Q: The target is a DUF4258 domain-containing protein from Planctomycetia, possibly just one domain of it: MRHRFLWDDEPDIGNVDHIAEHGLTTDDVESAFEDIQKHTTSRSSGRPAIWGVTDDGRMIFVAYEVIDKDENLIYVHTAFEKESD

The starting binder is a nanobody: EVQLVESGGGVVQPGGSLRLSCAASGSSVSKAIMAWYRQAPGKQRELVALILANGITYSADSVKGRFTISRVNAKDTVYLQMNSLRPEDTALYYCYMILRVGGPDYHYWGQGTLVTVSS

Here is the predicted structure of the unmutated complex.
């Protein structure tokens, strides 16, 4: 079942700008959810999280919140690329 | 401290209408995702409607076309207009806030307001 995403483009407050600070687009995050490598939790917040691979092959971490379990609707809180080294 | 206080619940006949209010204090509703959830006896809490900081709204399929979420920033208040009420809408209705501030975000729940739809 595909995930549905709530994207808030309100400047500075919304999650679109937040992930853009890490060089990621909404498409990057959505594609990573189609290629999940691991389900985990965020150490800093305790939120559910994934490691997933974007369409262009980057491994990213995504922490999110489940807004509607029945519709698989989520709000992404943060996302960032796995660092080398 | 952020507090959410719901009001407007009550007993109404099928086909009737109610408007729920959620007054926020300690933070602005304009900077948050605001939502209404409900929980009927013996059931899990479920989303009813939400409104994003950018104003986009979402409603659950079960209430789509009948319930409308809105926000009045000047009053720091979020509303749920409930029309064409049915007995299955009977539940405790909760206001919910997601507030993002520069780092960790915060989640707040109200105490709930009861809606009973019965003949």
């Amino acid at each position: 079942m595909r995930h549905r995403f709530l994207w808030d483009d309100e400047p500075d407050i919304g999650n679109v700008d937040h992930i853009a600070e890490h060089g990621l687009t909404t498409d990057d995050v959505e594609s990573a959810f189609e290629d999940i490598q691991k389900h985990t939790t965020s150490r800093s917040s305790g939120r559910p999280a994934i490691w997933g691979v974007t369409d262009d092959g980057r491994m990213i971490f995504v922490a999110y919140e489940v807004i509607d379990k029945d519709e698989n609707l989520i709000y992404v809180h943060t996302a960032f690329e796995k660092e080398s080294d | 401290e952020v507090q959410l206080v719901e009001s407007g619940g009550g007993v109404v006949q099928p086909g009737g209408s109610l408007r729920l209010s959620c007054a926020a204090s300690g933070s602005s509703v304009s900077k948050a995702i605001m939502a209404w959830y409900r929980q009927a006896p013996g059931k899990q809490r479920e989303l009813v409607a939400l409104i994003l900081a950018n104003g986009i709204t979402y409603s659950a399929d079960s209430v789509k076309g009948r319930f409308t979420i809105s926000r009045v920033n000047a009053k720091d208040t979020v509303y749920l207009q409930m029309n064409s009420l049915r007995p299955e809408d009977t539940a405790l209705y909760y206001c919910y806030m997601i507030l993002r501030v520069g780092g960790p975000d915060y989640h707040y729940w109200g105490q709930g307001t009861l809606v009973t739809v019965s003949s």

Where do they meet?

A: The site spans target strands carrying Arg4, Leu6, Arg47, Glu65, Ile67, Asp68, Leu73, Tyr75 and His77, a loop with Asp8, Asp9, Glu10, Ile13 and Gly14, and the helical His18 and Glu71. The nanobody uses its three CDR loops and some framework. Numbering is sequential along each chain, not an antibody scheme. Every structure and outcome here is predicted, with no binding measured. Each step mutates the reference, the best design so far.

Q: Does I33V+A53I give better affinity than the starting design has?

A: Yes, far better predicted affinity, and it becomes the reference. In CDR1, Val33 keeps the contact with target Tyr75. In CDR2, Ile53 keeps alanine's backbone hydrogen bond to target Asp8 and its contact with Glu10, and also lies against Asp8 and Ile13. The larger hydrophobic side chain plausibly fits that loop better, though either mutation could contribute.

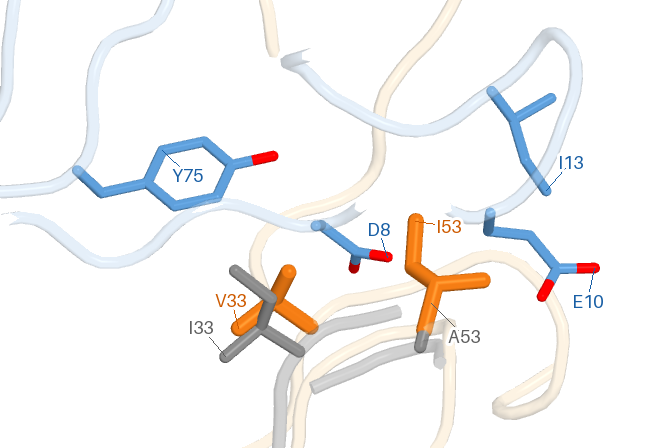
A53I and I33V near target Asp8, Glu10, Ile13 and Tyr75, with old side chains gray, new ones orange and target residues blue. In every panel, a dashed line is a polar contact in that particular model; only those that persist from model to model count as bonds in the text.

Q: Should I worry that L50F+D105G might wreck binding?

A: Yes, binding is predicted to worsen greatly. The reference's Leu50, in CDR2, rests on target Leu6 and Ile67, and its Asp105, in CDR3, hydrogen-bonds to target His77. The variant cannot be placed reliably, so crowding by phenylalanine and loss of that bond are only guesses.

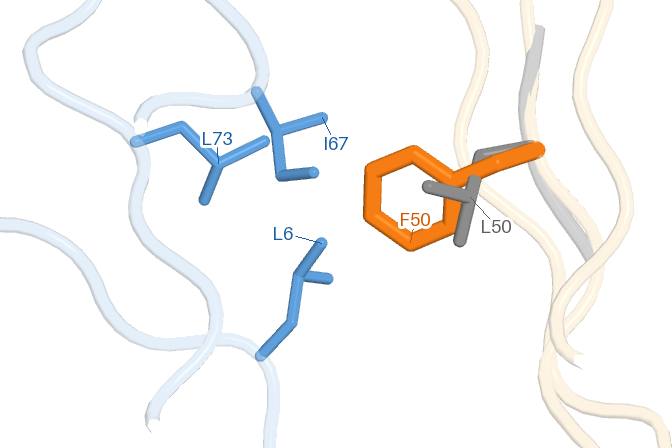
L50F, overlaid on the reference pose, near target Leu6, Ile67 and Leu73.

Q: Would D105N+H107Y compromise the binder's hold?

A: Yes, it is predicted to loosen. Asn105 still hydrogen-bonds to target His77 but no longer sits snugly against it. Tyr107, also in CDR3, trades histidine's bond to target Arg47 for one to His77 and leans on both. Losing aspartate's charge near Arg47 may matter, but the contacts don't settle it.

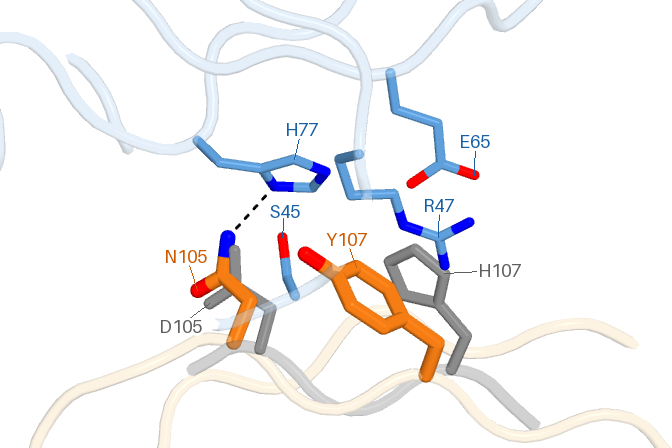
H107Y and D105N near target Arg47, Glu65 and His77.

Q: Should L50I+I53K be considered a downgrade?

A: Yes, a large predicted downgrade. It reshapes the side chain touching target Leu6 and Ile67 and puts a charge where isoleucine meets target Ile13. No trustworthy pose emerges to show which matters.

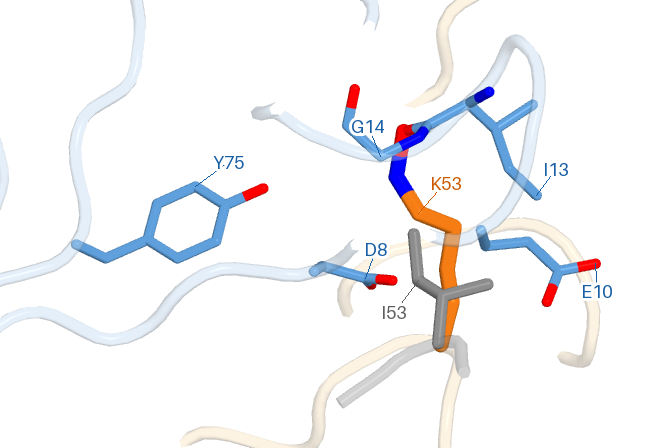
I53K near target Asp8, Glu10 and Ile13.

Q: Could Y58E+Y96R give a tighter hold?

A: No, a much looser one is expected. Tyr58, in CDR2, hydrogen-bonds to target Asp68 and covers Leu73, while Tyr96, in CDR3, bonds to and rests against target Glu65. Their replacements form salt bridges, Glu58 with target Arg4 and Arg96 with Glu65, but these apparently cannot replace the rings' packing.

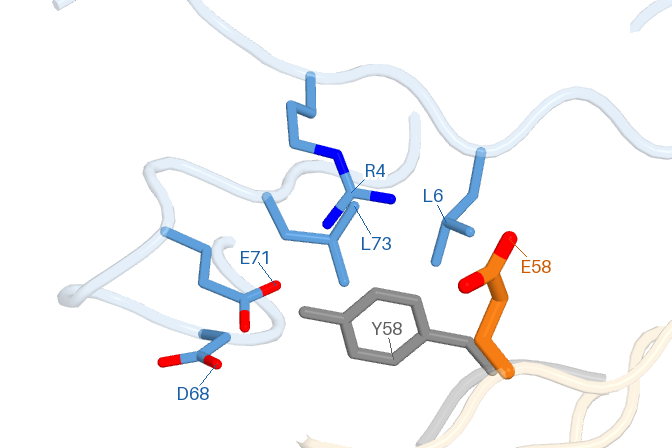
Y58E near target Arg4, Asp68 and Leu73.

Q: Does G102L+H107T improve affinity over the reference?

A: Yes, predicted affinity is better, and both CDR3 mutations carry forward. Position 102 has no lasting target contact either way. Thr107 gives up the hydrogen bond to target Arg47 and only grazes Arg47, Glu65 and His77. The contacts don't explain the gain.

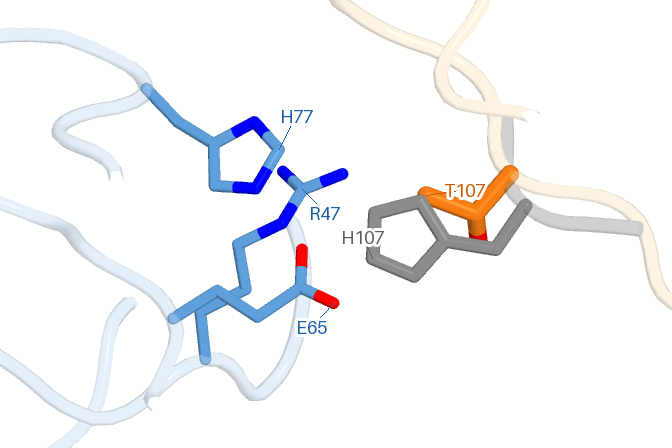
H107T near target Arg47, Glu65 and His77.

Q: Is N54D+Y58F a threat to binding?

A: Yes, predicted binding is far worse, with no dependable pose. Asn54, in CDR2, hydrogen-bonds to target Asp8 and Asp9 beside Glu10, so aspartate there may be repelled. Phe58 also lacks the hydroxyl that bonds to target Asp68.

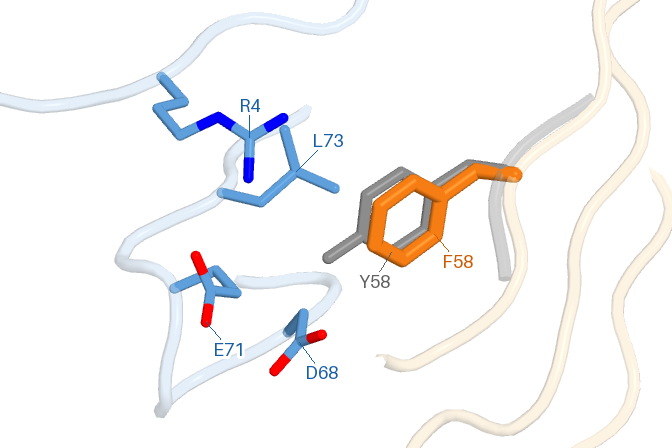
Y58F, overlaid on the reference pose, near target Asp68 and Leu73.

Q: Would L50A+R100G weaken the hold?

A: Yes, the modelled hold is weaker. Ala50 falls short of target Leu6 and Ile67. Arg100, in CDR3, lies along target Ile13 and His18, hydrogen-bonding to the former's backbone and to the latter, whereas glycine only skims Ile13. The binder's Asp105 also loses target His77. Both truncations probably leave surface uncovered.

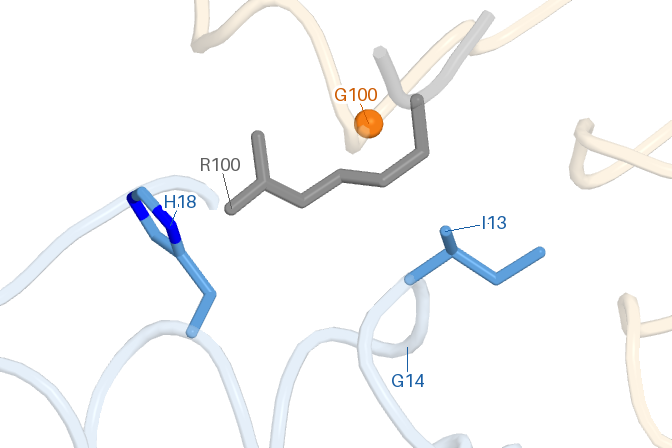
R100G near target Ile13, Gly14 and His18.

Q: Is L50I+Y96P a downgrade?

A: Yes, a large one in the prediction. Ile50 still meets target Leu6 and Ile67, but Pro96 loses all of tyrosine's contact with target Glu65, and the binder's Ile98 leaves target Tyr75. Proline may also distort the strand leading into CDR3.

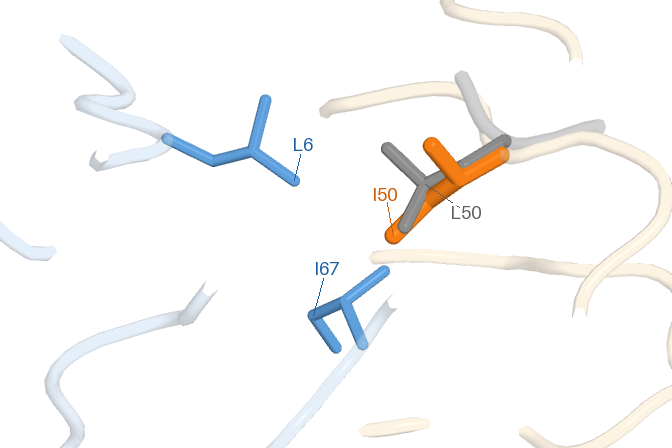
L50I near target Leu6 and Ile67.

Q: Could I56N+P104I tighten the hold?

A: Yes, a tighter hold is predicted, making this the reference. Neither position 56 in CDR2 nor 104 in CDR3 touches the target consistently, before or after. The binder's Arg100 gains a hydrogen bond to the backbone of target Gly14, so removing proline may let CDR3 settle differently, though neither mutation is isolated.

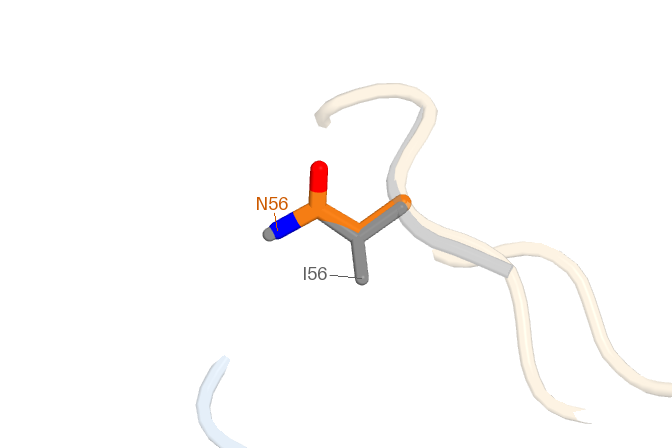
I56N, with no target residue close enough to draw.

Q: Does G103N+D105Q give better affinity?

A: No, poorer predicted affinity. In CDR3, Asn103 brushes target His18, as glycine does, and also Glu21. Gln105 still touches target His77 but loses aspartate's hydrogen bond to it and the backbone bond to target Arg47. The longer, neutral side chain may suit this spot less well.

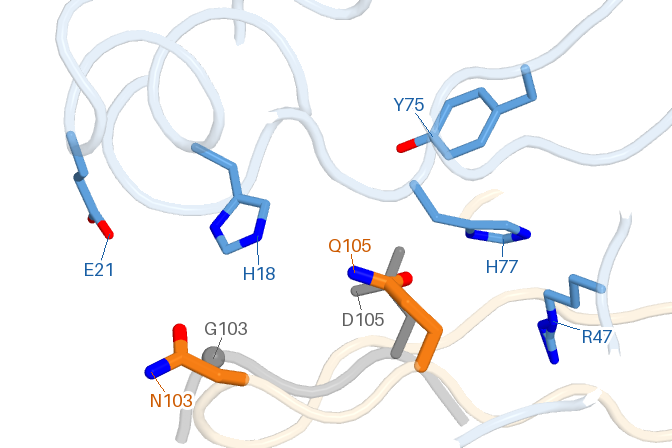
D105Q and G103N near target His18, Glu21, Arg47 and His77.

Q: Should I be worried about Y58H+I98T?

A: Yes, binding is predicted to worsen. His58 keeps target Leu73 but loses Asp68. In CDR3, Ile98 spans target Tyr75 and His77, while the smaller, polar threonine reaches only His77. The binder's Arg100 also loses its bond to target Gly14.

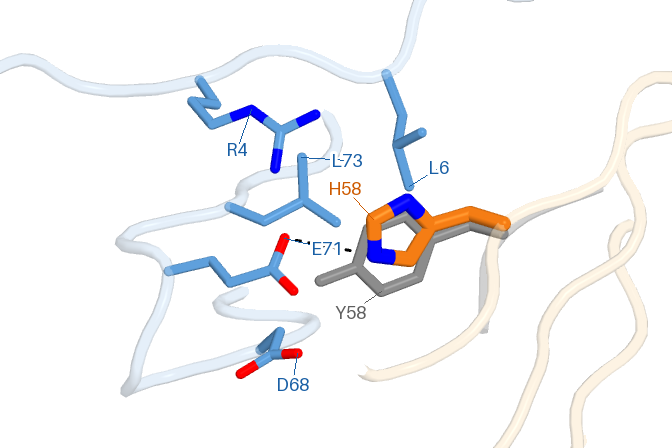
Y58H near target Asp68 and Leu73.

Q: Would L52F+Y58F compromise the hold?

A: Yes, severely, by prediction. In CDR2, Phe52 adds target Leu6 to leucine's contact with Asp8, but the binder's Leu50 loses Leu6 and Ile67, perhaps displaced by the ring. Phe58 keeps target Leu73 and loses Asp68.

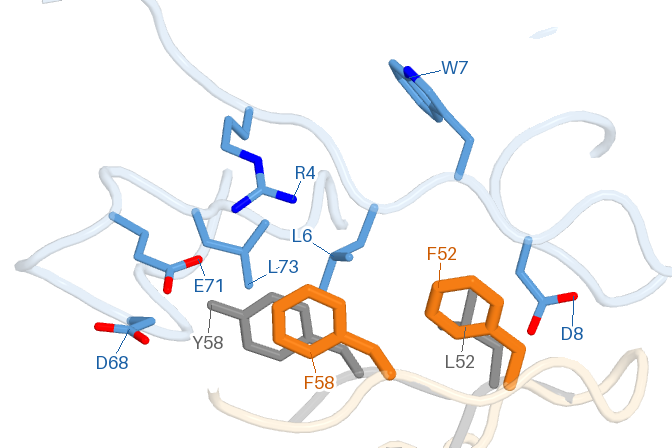
Y58F and L52F near target Leu6, Asp8, Asp68 and Leu73.

Q: Should D105L+T107D count as a downgrade?

A: Yes, a large computed downgrade. Leu105 lies against target Tyr75 and His77 but can hydrogen-bond only through its backbone. Asp107 forms a salt bridge with target Arg47 yet sits close to Glu65, where repulsion may offset it. The binder's Tyr96 and Ile98 also lose some packing.

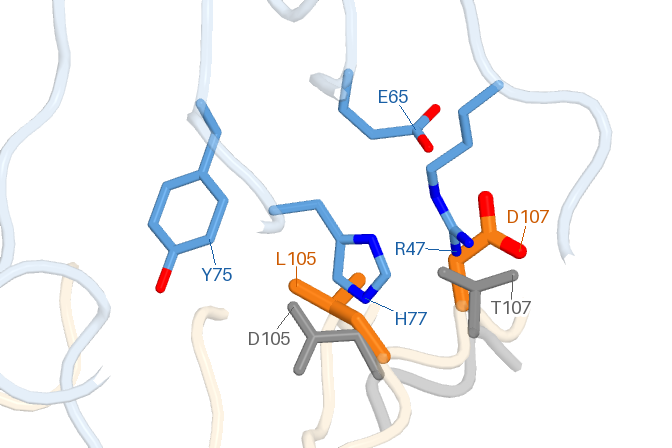
D105L and T107D near target Arg47, Glu65, Tyr75 and His77.

Q: Could L50V+I53R give a tighter hold?

A: No, the predicted hold is looser. Arg53 keeps isoleucine's contacts, adding a salt bridge with target Asp8 and hydrogen bonds to Tyr75 and the Ile13 backbone. Val50, however, loses target Ile67 and scarcely reaches Leu6. Lost hydrophobic contact may outweigh the polar gains.

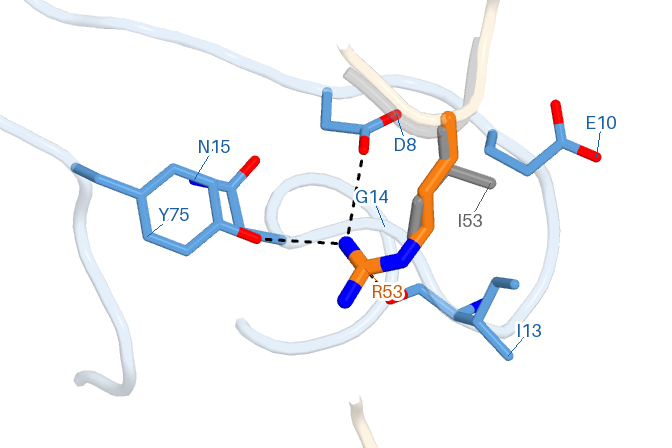
I53R near target Asp8, Glu10, Ile13 and Tyr75.

Q: Does I98A+G103R improve affinity?

A: No, predicted affinity is far poorer. Ala98 loses both target Tyr75 and His77. Arg103 forms a salt bridge with target Glu21, but the binder's Arg100 loses its bonds to the Ile13 and Gly14 backbone. A peripheral charge pair seems poor compensation.

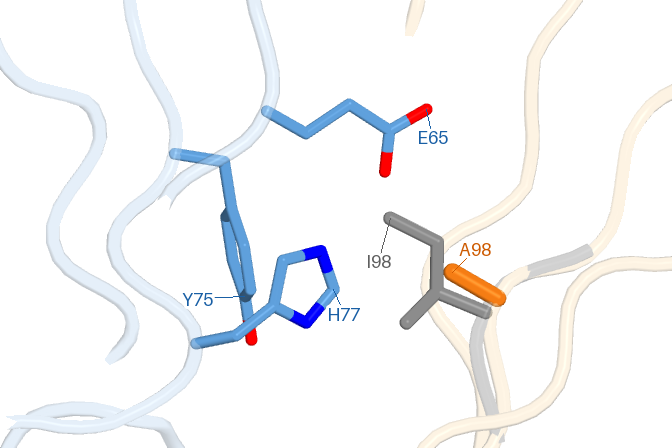
I98A near target Glu65, Tyr75 and His77.

Q: Might I53M+Y58S wreck binding?

A: Yes, it is expected to worsen greatly. Met53 preserves isoleucine's contacts with the target loop. Ser58 loses target Asp68 and only skims Leu6 and Leu73, and the binder's Leu50 loses Ile67. The missing ring looks the likelier cause.

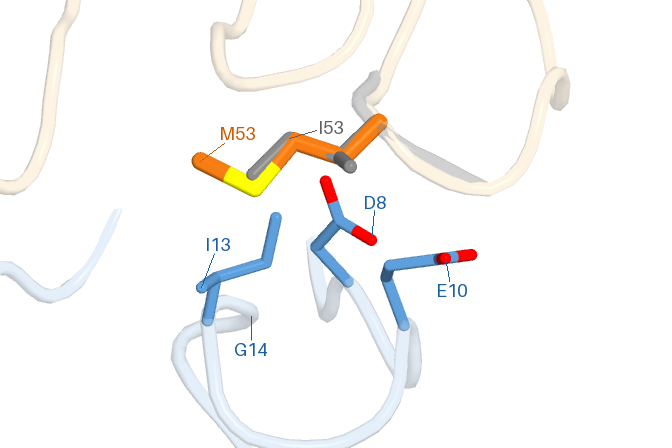
I53M near target Asp8, Glu10 and Ile13.

Q: Would L50F+I53V loosen the hold?

A: Yes, it is predicted to. Phe50 still meets target Leu6 and Ile67, and Val53 still meets Asp8, Glu10 and Ile13. With the same partners throughout, the contacts leave the decline unexplained.

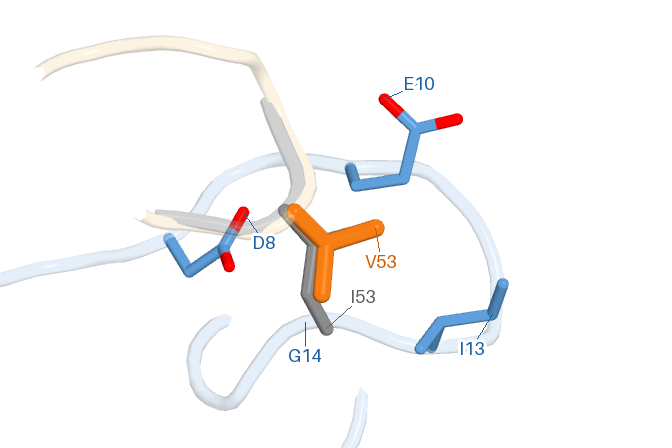
I53V near target Asp8, Glu10 and Ile13.

Q: Is I53K+Y58R a downgrade?

A: Yes, a large predicted downgrade. Lys53 keeps the loop contacts and adds a hydrogen bond to target Ile13's backbone. Arg58 keeps target Leu73 and forms a salt bridge with Glu71, but loses Asp68 and approaches Arg4, which probably repels it. The binder's Leu50 again loses target Ile67.

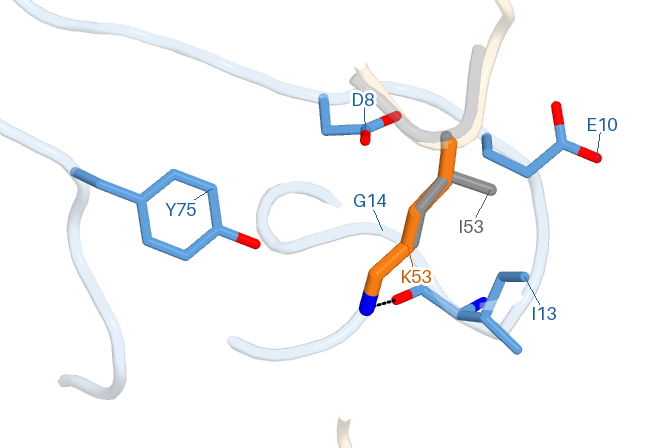
I53K near target Asp8, Glu10, Ile13 and Tyr75.

Q: Which design is best overall?

A: The one carrying I33V+A53I+I56N+G102L+P104I+H107T, predicted to bind far better than the start, with a confidently modelled interface: EVQLVESGGGVVQPGGSLRLSCAASGSSVSKAVMAWYRQAPGKQRELVALILINGNTYSADSVKGRFTISRVNAKDTVYLQMNSLRPEDTALYYCYMILRVLGIDYTYWGQGTLVTVSS

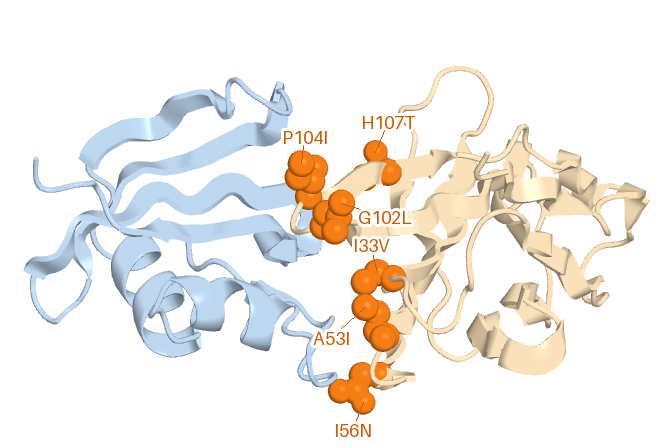
The final complex, target pale blue and binder pale orange, with side chains that differ from the start as orange spheres.

Q: What does this target want from a binder?

A: The predictions favor close hydrophobic packing alongside well-placed hydrogen bonds, though paired mutations make each preference an inference. In CDR2, they favor Leu50 against target Leu6 and Ile67, Leu52, Ile53 and a neutral Asn54 along the acidic loop, and Tyr58, whose ring covers target Leu73 while its hydroxyl reaches Asp68. In CDR1, Val33 supplies a small hydrophobic contact with target Tyr75.

In CDR3, they favor Tyr96 at target Glu65, a hydrophobic Ile98 across Tyr75 and His77, the long Arg100 bonding to the Ile13 and Gly14 backbone, and the short, acidic Asp105 at His77.

They disfavor resizing or reshaping Leu50, replacing either tyrosine, trimming Ile98 or Arg100, and placing negative charge beside the target's acidic residues. Every variant with a new salt bridge at a mutated position fares worse, while binder positions 56, 102, 104 and 107, with little final contact, leave room for change.